Client: The target is human myoferlin: IDPFTADAGHTEFTDEVYQNESRYPGGDWKPAEDTYTDANGDKAASPSELTCPPGWEWEDDAWSYDINRAVDEKGWEYGITIPPDHKPKSWVAAEKMYHTHRRRRLVRKRKKDLTQTASSTAR

The starting nanobody is: QVQLQESGGGLVQAGGSLRLSCAVSGITVSDSILYWYRQAPGKQRELVAIILTDGRTEYADSAKGRFTISRDNTKNTVYLQMDNLKPEDTAVYYCNALNNGVYYWGQGTQVTVSS

Folding the sequences together gives this model.
């Protein structure tokens, strides 16, 4: 959904981005080539690059990890790829030595600025 | 040229055992991460077992407690011992190696478990 379209009638929205890491089996986790993605695994902007859209303001003070999912205590879910595939087809909460991918969901709420009040203090 | 050649598949009754072998040439099994995968008709290929270069092993939940991956570095061969076989274990089993960042696949061996 395009967050700028008023046809949806939204006054609140939760933005999301996934942080991705990869490794060879048994190795240390490292940022993936596409470190930040959407839920489909397509490259997305990092949380630090995301600004609140015009007409909206952040409700949450910061991005936070979503732990209310089938994930571990730090928010990670784990998967594998089988070559030539580059994306896991499923994710589980329990890490195994053979897992080569993990991701966690970051969320931040925003709300519509319904006041439309121009601030004279900015001038 | 790297070759992985599986053998030891066949027909077995439920509750029985089979030992699969994967003869490896062109790379050294002790320098490789070795895997067994399987693929049943109409299903996606799935991991069964892994053995790391340092000898640590791990298993998919469906195999844990019944299957054992092992290797013989002098014969350059990796094995999958399958015990207490069930009809749902019926699949083509593939040996796979990760060596120096490159994956190599075997051609597969059929395992059929009858009830």
């Amino acid at each position: 959904i395009d967050p700028f379209t008023a046809d949806a009638g939204h006054t609140e929205f939760t933005d999301e981005v996934y942080q991705n890491e990869s490794r060879y089996p048994g190795g240390d986790w490292k940022p993936a080539e596409d470190t930040y993605t959407d839920a489909n695994g397509d490259k997305a902007a990092s949380p630090s690059e995301l600004t609140c859209p015009p007409g909206w303001e952040w409700e949450d003070d910061a991005w936070s990890y979503d732990i209310n999912r089938a994930v571990d205590e730090k928010g990670w879910e784990y998967g594998i790829t089988i070559p030539p595939d580059h994306k896991p087809k499923s994710w589980v909460a329990a890490e195994k030595m053979y897992h080569t991918h993990r991701r966690r969901r970051l969320v931040r709420k925003r709300k519509k600025d319904l006041t439309q009040t121009a601030s004279s203090t900015a001038r | 040229q790297v070759q992985l050649q599986e053998s030891g598949g066949g027909l077995v009754q439920a509750g029985g055992s089979l030992r699969l072998s994967c003869a490896v040439s062109g790379i050294t099994v002790s320098d490789s991460i070795l895997y067994w995968y399987r693929q049943a008709p109409g299903k996606q290929r799935e991991l069964v077992a892994i053995i790391l270069t340092d000898g640590r092993t791990e298993y998919a939940d469906s195999a844990k407690g019944r299957f054992t991956i092992s290797r013989d570095n002098t014969k350059n061969t990796v094995y999958l011992q399958m015990d207490n076989l069930k009809p749902e274990d019926t699949a083509v089993y593939y040996c796979n190696a990760l060596n120096n960042g490159v994956y190599y696949w075997g051609q597969g061996t059929q395992v059929t478990v009858s009830s």

Consultant: Every structure and binding outcome here is predicted rather than measured.

Client: Numbering sequentially along each chain, what do the binder substitutions R56L, E58W and Y103N do?

Consultant: R56 rests against target M97, and Y103 against target P83. E58 contacts target K96, M97 and Y98 and hydrogen-bonds to the M97 backbone. Predicted binding is far weaker, so the start remains our reference. No reliable pose emerges, and although losing that hydrogen bond may matter, no substitution can be singled out.

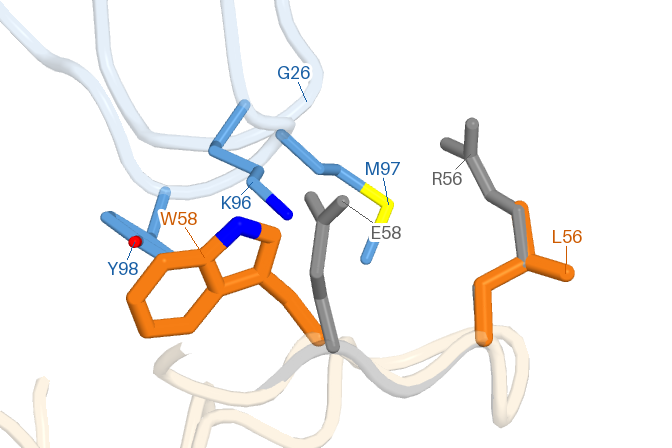
E58W and R56L are laid onto the earlier pose near target K96, M97 and Y98, with old side chains gray, new ones orange and target residues blue. Only one of the repeated predictions is pictured each time, with dashes for its possible hydrogen bonds; the text counts only contacts that most of the models share.

Client: What about L98P?

Consultant: Binder L98, in CDR3, lies against target Y24. This variant has far weaker predicted binding and no dependable pose. Proline restricts the backbone and lacks an amide hydrogen, so it may distort the loop.

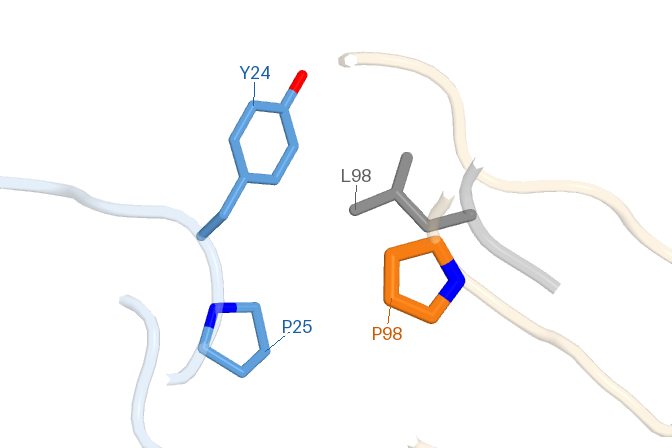
L98P is shown beside target Y24 and P25.

Client: And Y59E, in CDR2?

Consultant: Y59 only grazes target K96 and Y98. Predicted binding is stronger, making this the reference. Glutamate just brushes target Y98, while binder W105 gains contact with target P83. A negative charge may suit nearby K96, but the contacts offer no clear explanation.

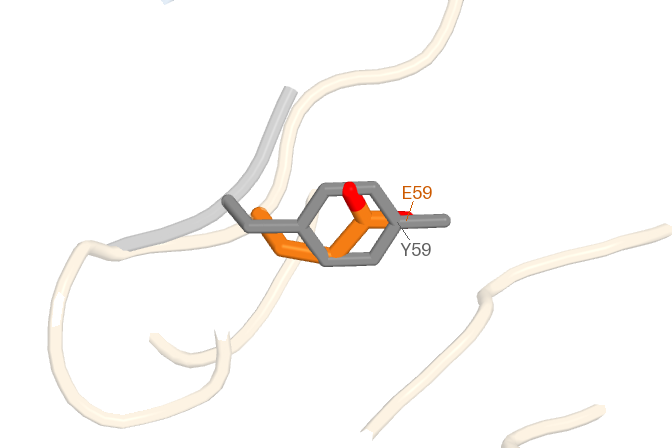
Y59E is shown with no target residue close enough to draw.

Client: How does N100R fare?

Consultant: N100, in CDR3, has no consistent target contact. Predicted binding is essentially unchanged, and the reference stays. Arginine finds no steady partner either, which probably explains the result.

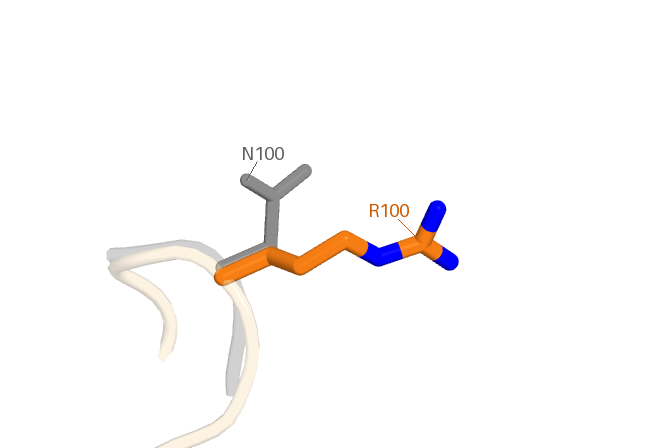
N100R is shown with no target residue within drawing range.

Client: Suppose we combine I50L, L52I and L98I.

Consultant: In CDR2, I50 contacts target P25 and Y98, and L52 contacts target P25 and M97. Binder L98 meets target Y24. The combination weakens predicted binding and is dropped. L50 keeps its partners, I98 adds target P25 and binder Y103 gains target Y24, but I52 loses P25 and binder W105 loses target I82. Even similar side chains may shift the fit.

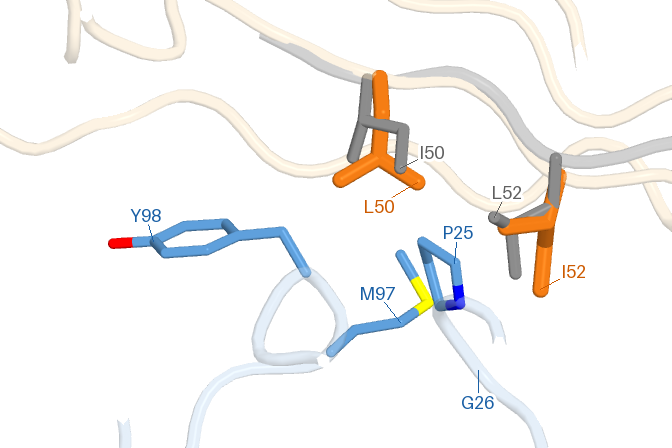
I50L and L52I appear with target P25, M97 and Y98.

Client: What of Y35P, L52I and L98E?

Consultant: Y35, in CDR1, skims target P25, while L52 meets target P25 and M97, and L98 target Y24. Binding is predicted to be far weaker, with no trustworthy pose. Proline could disturb the strand, or glutamate could be poorly suited to a nonpolar contact.

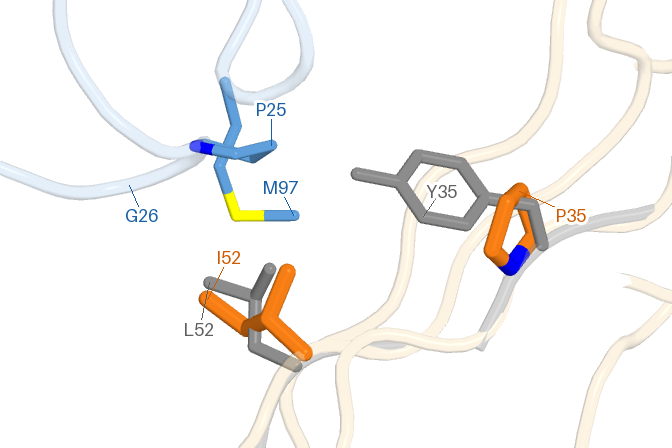
L52I and Y35P are overlaid on the earlier pose near target P25, G26 and M97.

Client: And L98F alone?

Consultant: The leucine sits against target Y24. Predicted binding stays about level, so the reference keeps L98. Phenylalanine meets the same tyrosine, suggesting that a ring fits but adds little.

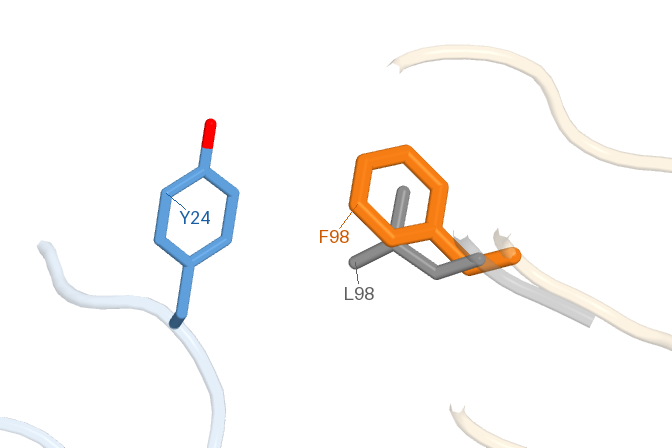
L98F is drawn next to target Y24.

Client: What happens with Y35F, L52I and Y103A?

Consultant: Y35 grazes target P25, L52 contacts target P25 and M97, and Y103, in CDR3, leans on target P83. The result is weaker predicted binding. F35 settles against P25 and I52 keeps both partners, but A103 makes no steady contact. Losing the ring against proline is a plausible cause, though it is not isolated.

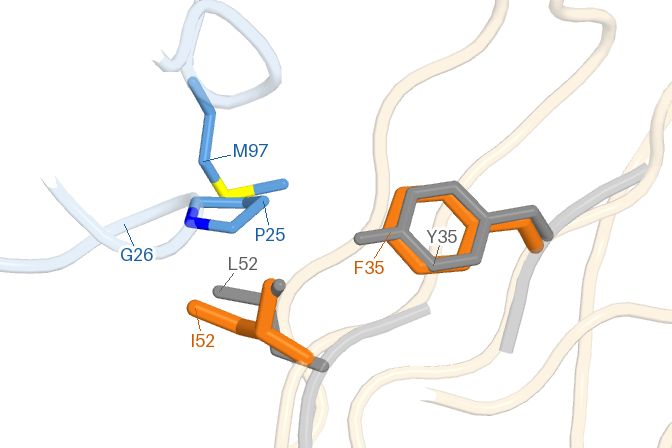
L52I and Y35F appear with target P25, G26 and M97.

Client: How about T53N, R56I, N99H and Y103F?

Consultant: T53 in CDR2 and N99 in CDR3 have no regular partners, while R56 meets target M97 and Y103 target P83. Predicted binding weakens. I56 and F103 preserve those contacts, and N53 and H99 add none, so the contacts leave this unexplained.

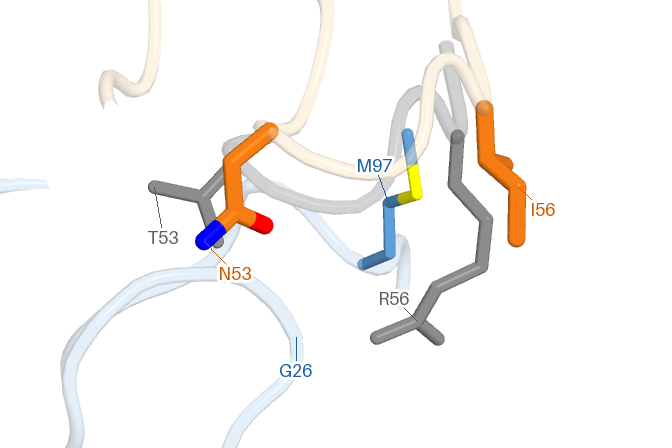
R56I and T53N are shown near target G26 and M97.

Client: What does Y35Q do?

Consultant: The tyrosine has only a glancing contact with target P25. Predicted binding strengthens, and Y35Q joins Y59E in the reference. Glutamine has no steady target contact, but binder Y103 gains target I82 while binder W105 leaves target P83. Removing a bulky ring may let neighboring residues settle more comfortably.

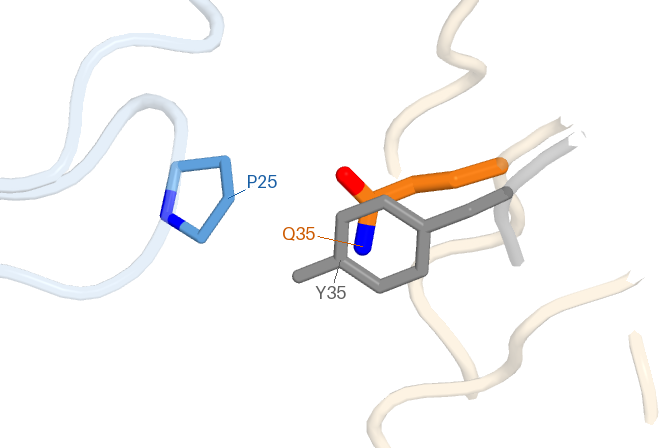
Y35Q is drawn beside target P25.

Client: And L52V, L98I, N100R and G101P together?

Consultant: L52 contacts target P25 and M97. In CDR3, L98 meets target Y24, G101 brushes it, and N100 has no steady partner. Predicted binding is stronger, so all four enter the reference. I98 spans target Y24 and P25, R100 lies against Y24, and P101 skims it. V52 keeps only M97, and binder Y103 loses target I82. Fuller packing around Y24, perhaps in a loop stiffened by proline, may help. N100R alone makes no clear difference, so any benefit from it seems to depend on context.

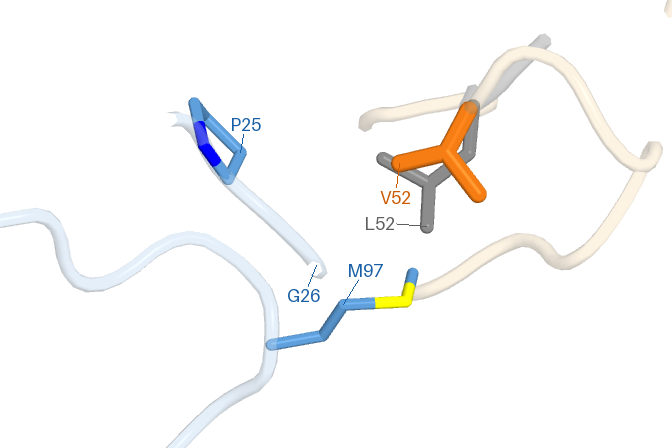
L52V appears with target P25, G26 and M97.

Client: What about Y103N by itself?

Consultant: Y103 rests on target P83. This substitution gives weaker predicted binding. Asparagine hardly reaches P83, which suggests that the proline ring favors a broad aromatic face over a short polar group.

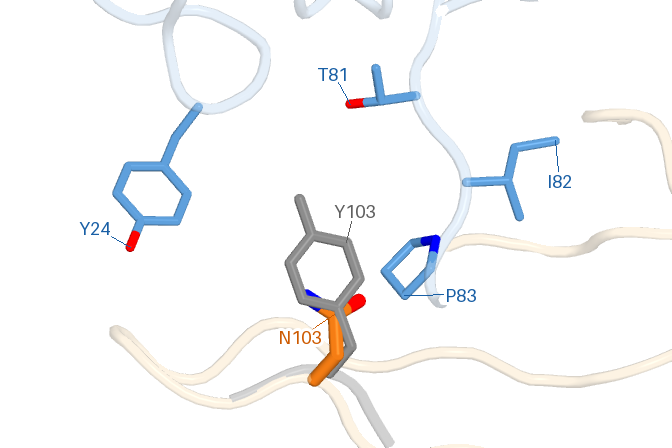
Y103N is shown with target Y24, I82 and P83.

Client: How do I50V, T57N and E59Y fare?

Consultant: All lie in CDR2, where I50 contacts target P25 and Y98, T57 grazes target M97, and E59 grazes target Y98. Stronger predicted binding makes this the reference. V50 keeps only Y98, N57 brushes M97, and Y59 brushes target K96 and Y98. These contacts do not explain the gain, and because the substitutions come together, restoring tyrosine need not itself be helpful.

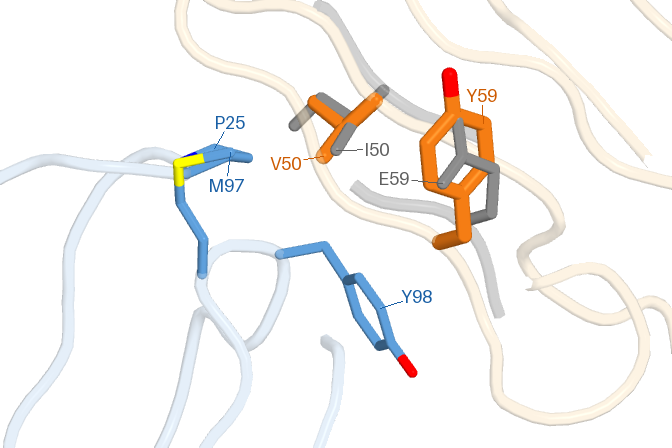
I50V and E59Y appear near target P25, M97 and Y98.

Client: And R56Y?

Consultant: In this reference, R56 lies along target M97 and hydrogen-bonds to the backbone of target G26. Predicted binding becomes far weaker, with no reliable pose. Rigid tyrosine probably cannot reproduce arginine's combination of a flexible stem for packing and a tip that donates hydrogen bonds.

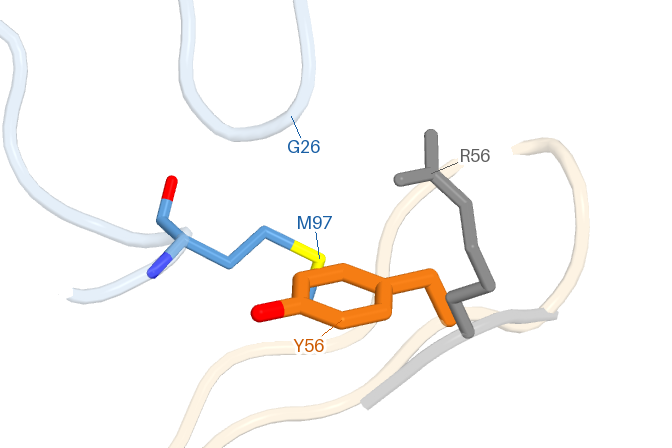
R56Y is overlaid on the earlier pose beside target G26 and M97.

Client: What comes of N57S, E58K, Y59F and P101G?

Consultant: E58 contacts target K96 and M97 and hydrogen-bonds to the M97 backbone. The others touch the target lightly: N57 at M97, Y59 at K96 and Y98, and P101 at Y24. The prediction is far weaker binding, without a credible pose. Lysine at 58 may forfeit the bond and repel K96, while glycine could loosen CDR3.

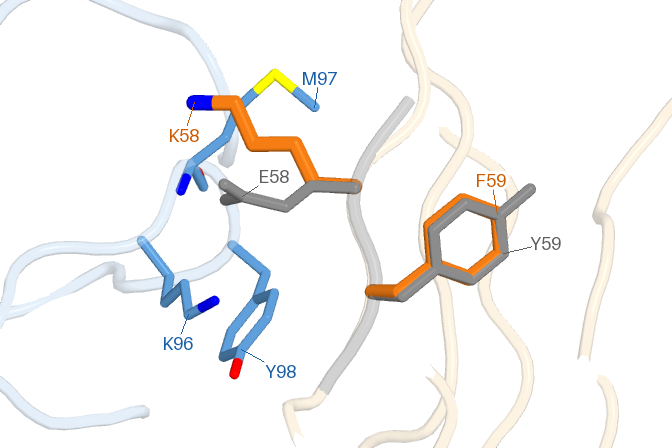
E58K and Y59F are placed on the earlier pose near target K96, M97 and Y98.

Client: Consider R56N, N57G, Y59F and P101F.

Consultant: R56 bonds to target G26 and contacts target M97. N57 skims M97, Y59 skims target K96 and Y98, and P101 skims target Y24. Predicted binding is much weaker. N56 loses the bond and, like G57, only grazes M97, while F59 grazes Y98. F101 gains packing against Y24 as binder R100 loses it. Asparagine may be too short to do arginine's job, though the other substitutions could contribute.

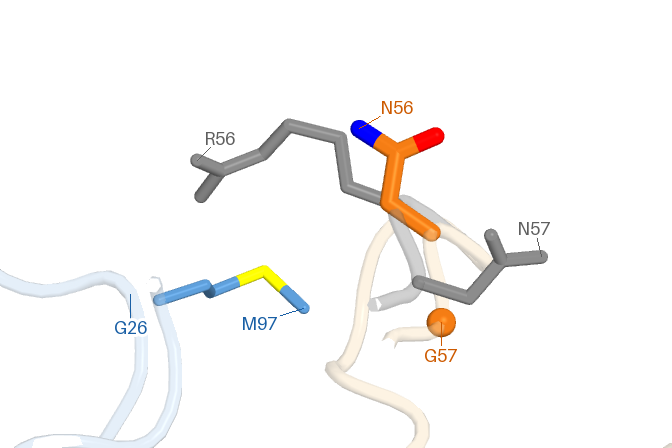
R56N and N57G are drawn with target G26 and M97.

Client: What about V52H, N57S, E58Y and Y59E?

Consultant: V52 now contacts target P25 and M97, and E58 holds target K96 and M97, including the backbone bond. N57 brushes M97, and Y59 brushes target K96 and Y98. Here predicted binding is far weaker. H52 hydrogen-bonds to the P25 backbone, Y58 meets M97 and Y98 without a bond, S57 loses contact, and E59 grazes Y98. Binder Y103 gains target Y24, but binder R56 loses target G26 and M97, and binder D61 loses its salt bridge to K96. The new contacts apparently cannot repay that disruption.

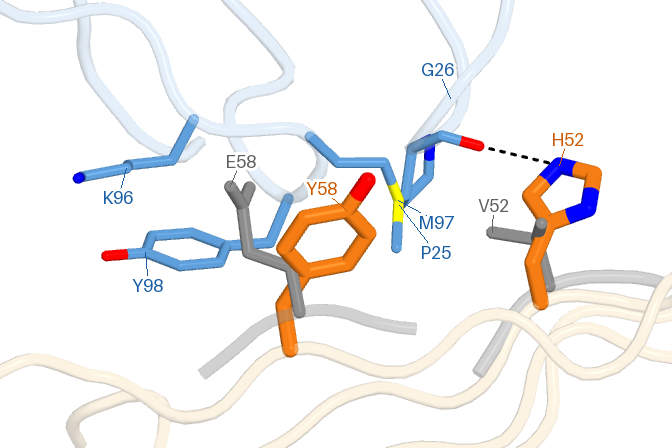
E58Y and V52H appear with target P25, K96, M97 and Y98.

Client: And N57V, E58L and Y103T?

Consultant: N57 grazes target M97, E58 contacts target K96 and bonds to M97, and Y103 covers target P83. Far weaker binding is predicted, and no dependable pose results. Leucine's side chain cannot hydrogen-bond and threonine has no ring, so two separate anchors may be lost.

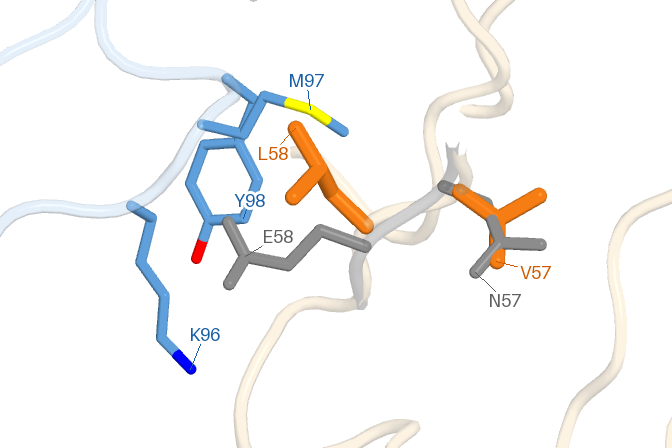
E58L and N57V are laid onto the earlier pose near target K96, M97 and Y98.

Client: What does Q35Y do?

Consultant: Q35 lightly touches target P25 and Y98 in this reference. Predicted binding is far weaker with tyrosine, which instead grazes target P83. Binder Y103 moves from target P83 to Y24, binder W105 moves from target I82 to P83, and binder R45 picks up I82. The ring seems to shift the interface, consistent with the earlier gain from Y35Q.

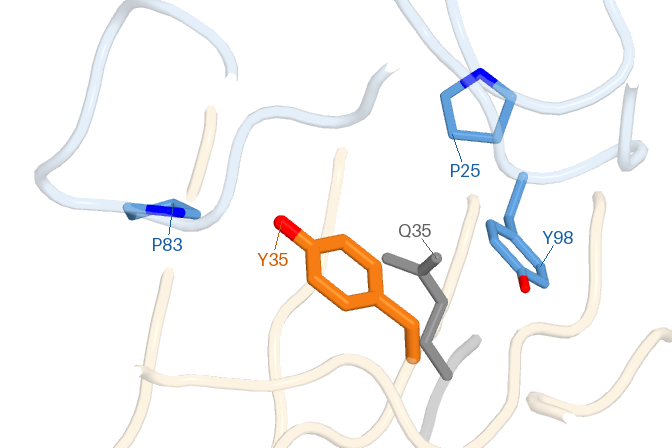
Q35Y is shown with target P25, P83 and Y98.

Client: Which design is best overall?

Consultant: The one carrying Y35Q, I50V, L52V, T57N, L98I, N100R and G101P, with position 59 back to tyrosine. It has a confidently modelled interface and far stronger predicted binding than the start: QVQLQESGGGLVQAGGSLRLSCAVSGITVSDSILQWYRQAPGKQRELVAVIVTDGRNEYADSAKGRFTISRDNTKNTVYLQMDNLKPEDTAVYYCNAINRPVYYWGQGTQVTVSS

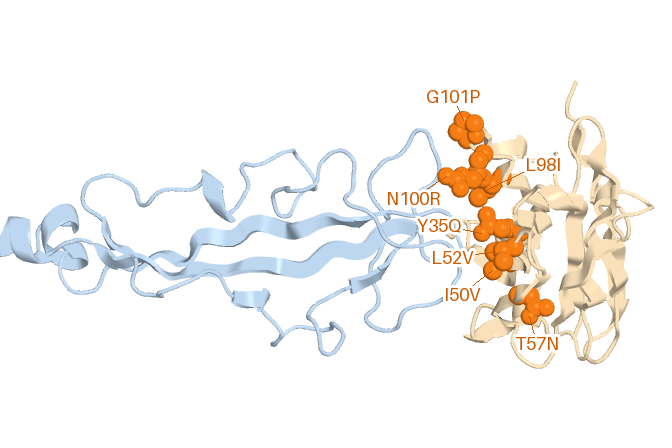
The whole final complex shows the target in pale blue and the binder in pale orange, with side chains that differ from the start as orange spheres.

Client: So what does this target want from a binder?

Consultant: The predictions favor nonpolar packing against its loops, secured by hydrogen bonds to their backbone. In CDR2, that means R56 reaching target G26 and E58 bonding to target M97, with compact valines at 50 and 52 against target Y98, P25 and M97. In CDR3, they favor a hydrophobic residue at 98 beside target Y24, accompanied in the best design by R100 and P101, and an aromatic residue at 103 over target P83. Position 35 does better with glutamine than tyrosine.

Several untested binder positions also carry the interface: I33 meets target P25, Y37 and W105 meet target I82, L47 meets target I80 and Y98, Q44 meets target K89, and D61 pairs with target K96.

The predictions argue against proline at 98, tyrosine at 35 and small side chains at 103. Every variant replacing R56 or E58 also has weaker predicted binding, although E58 only ever changes alongside other residues.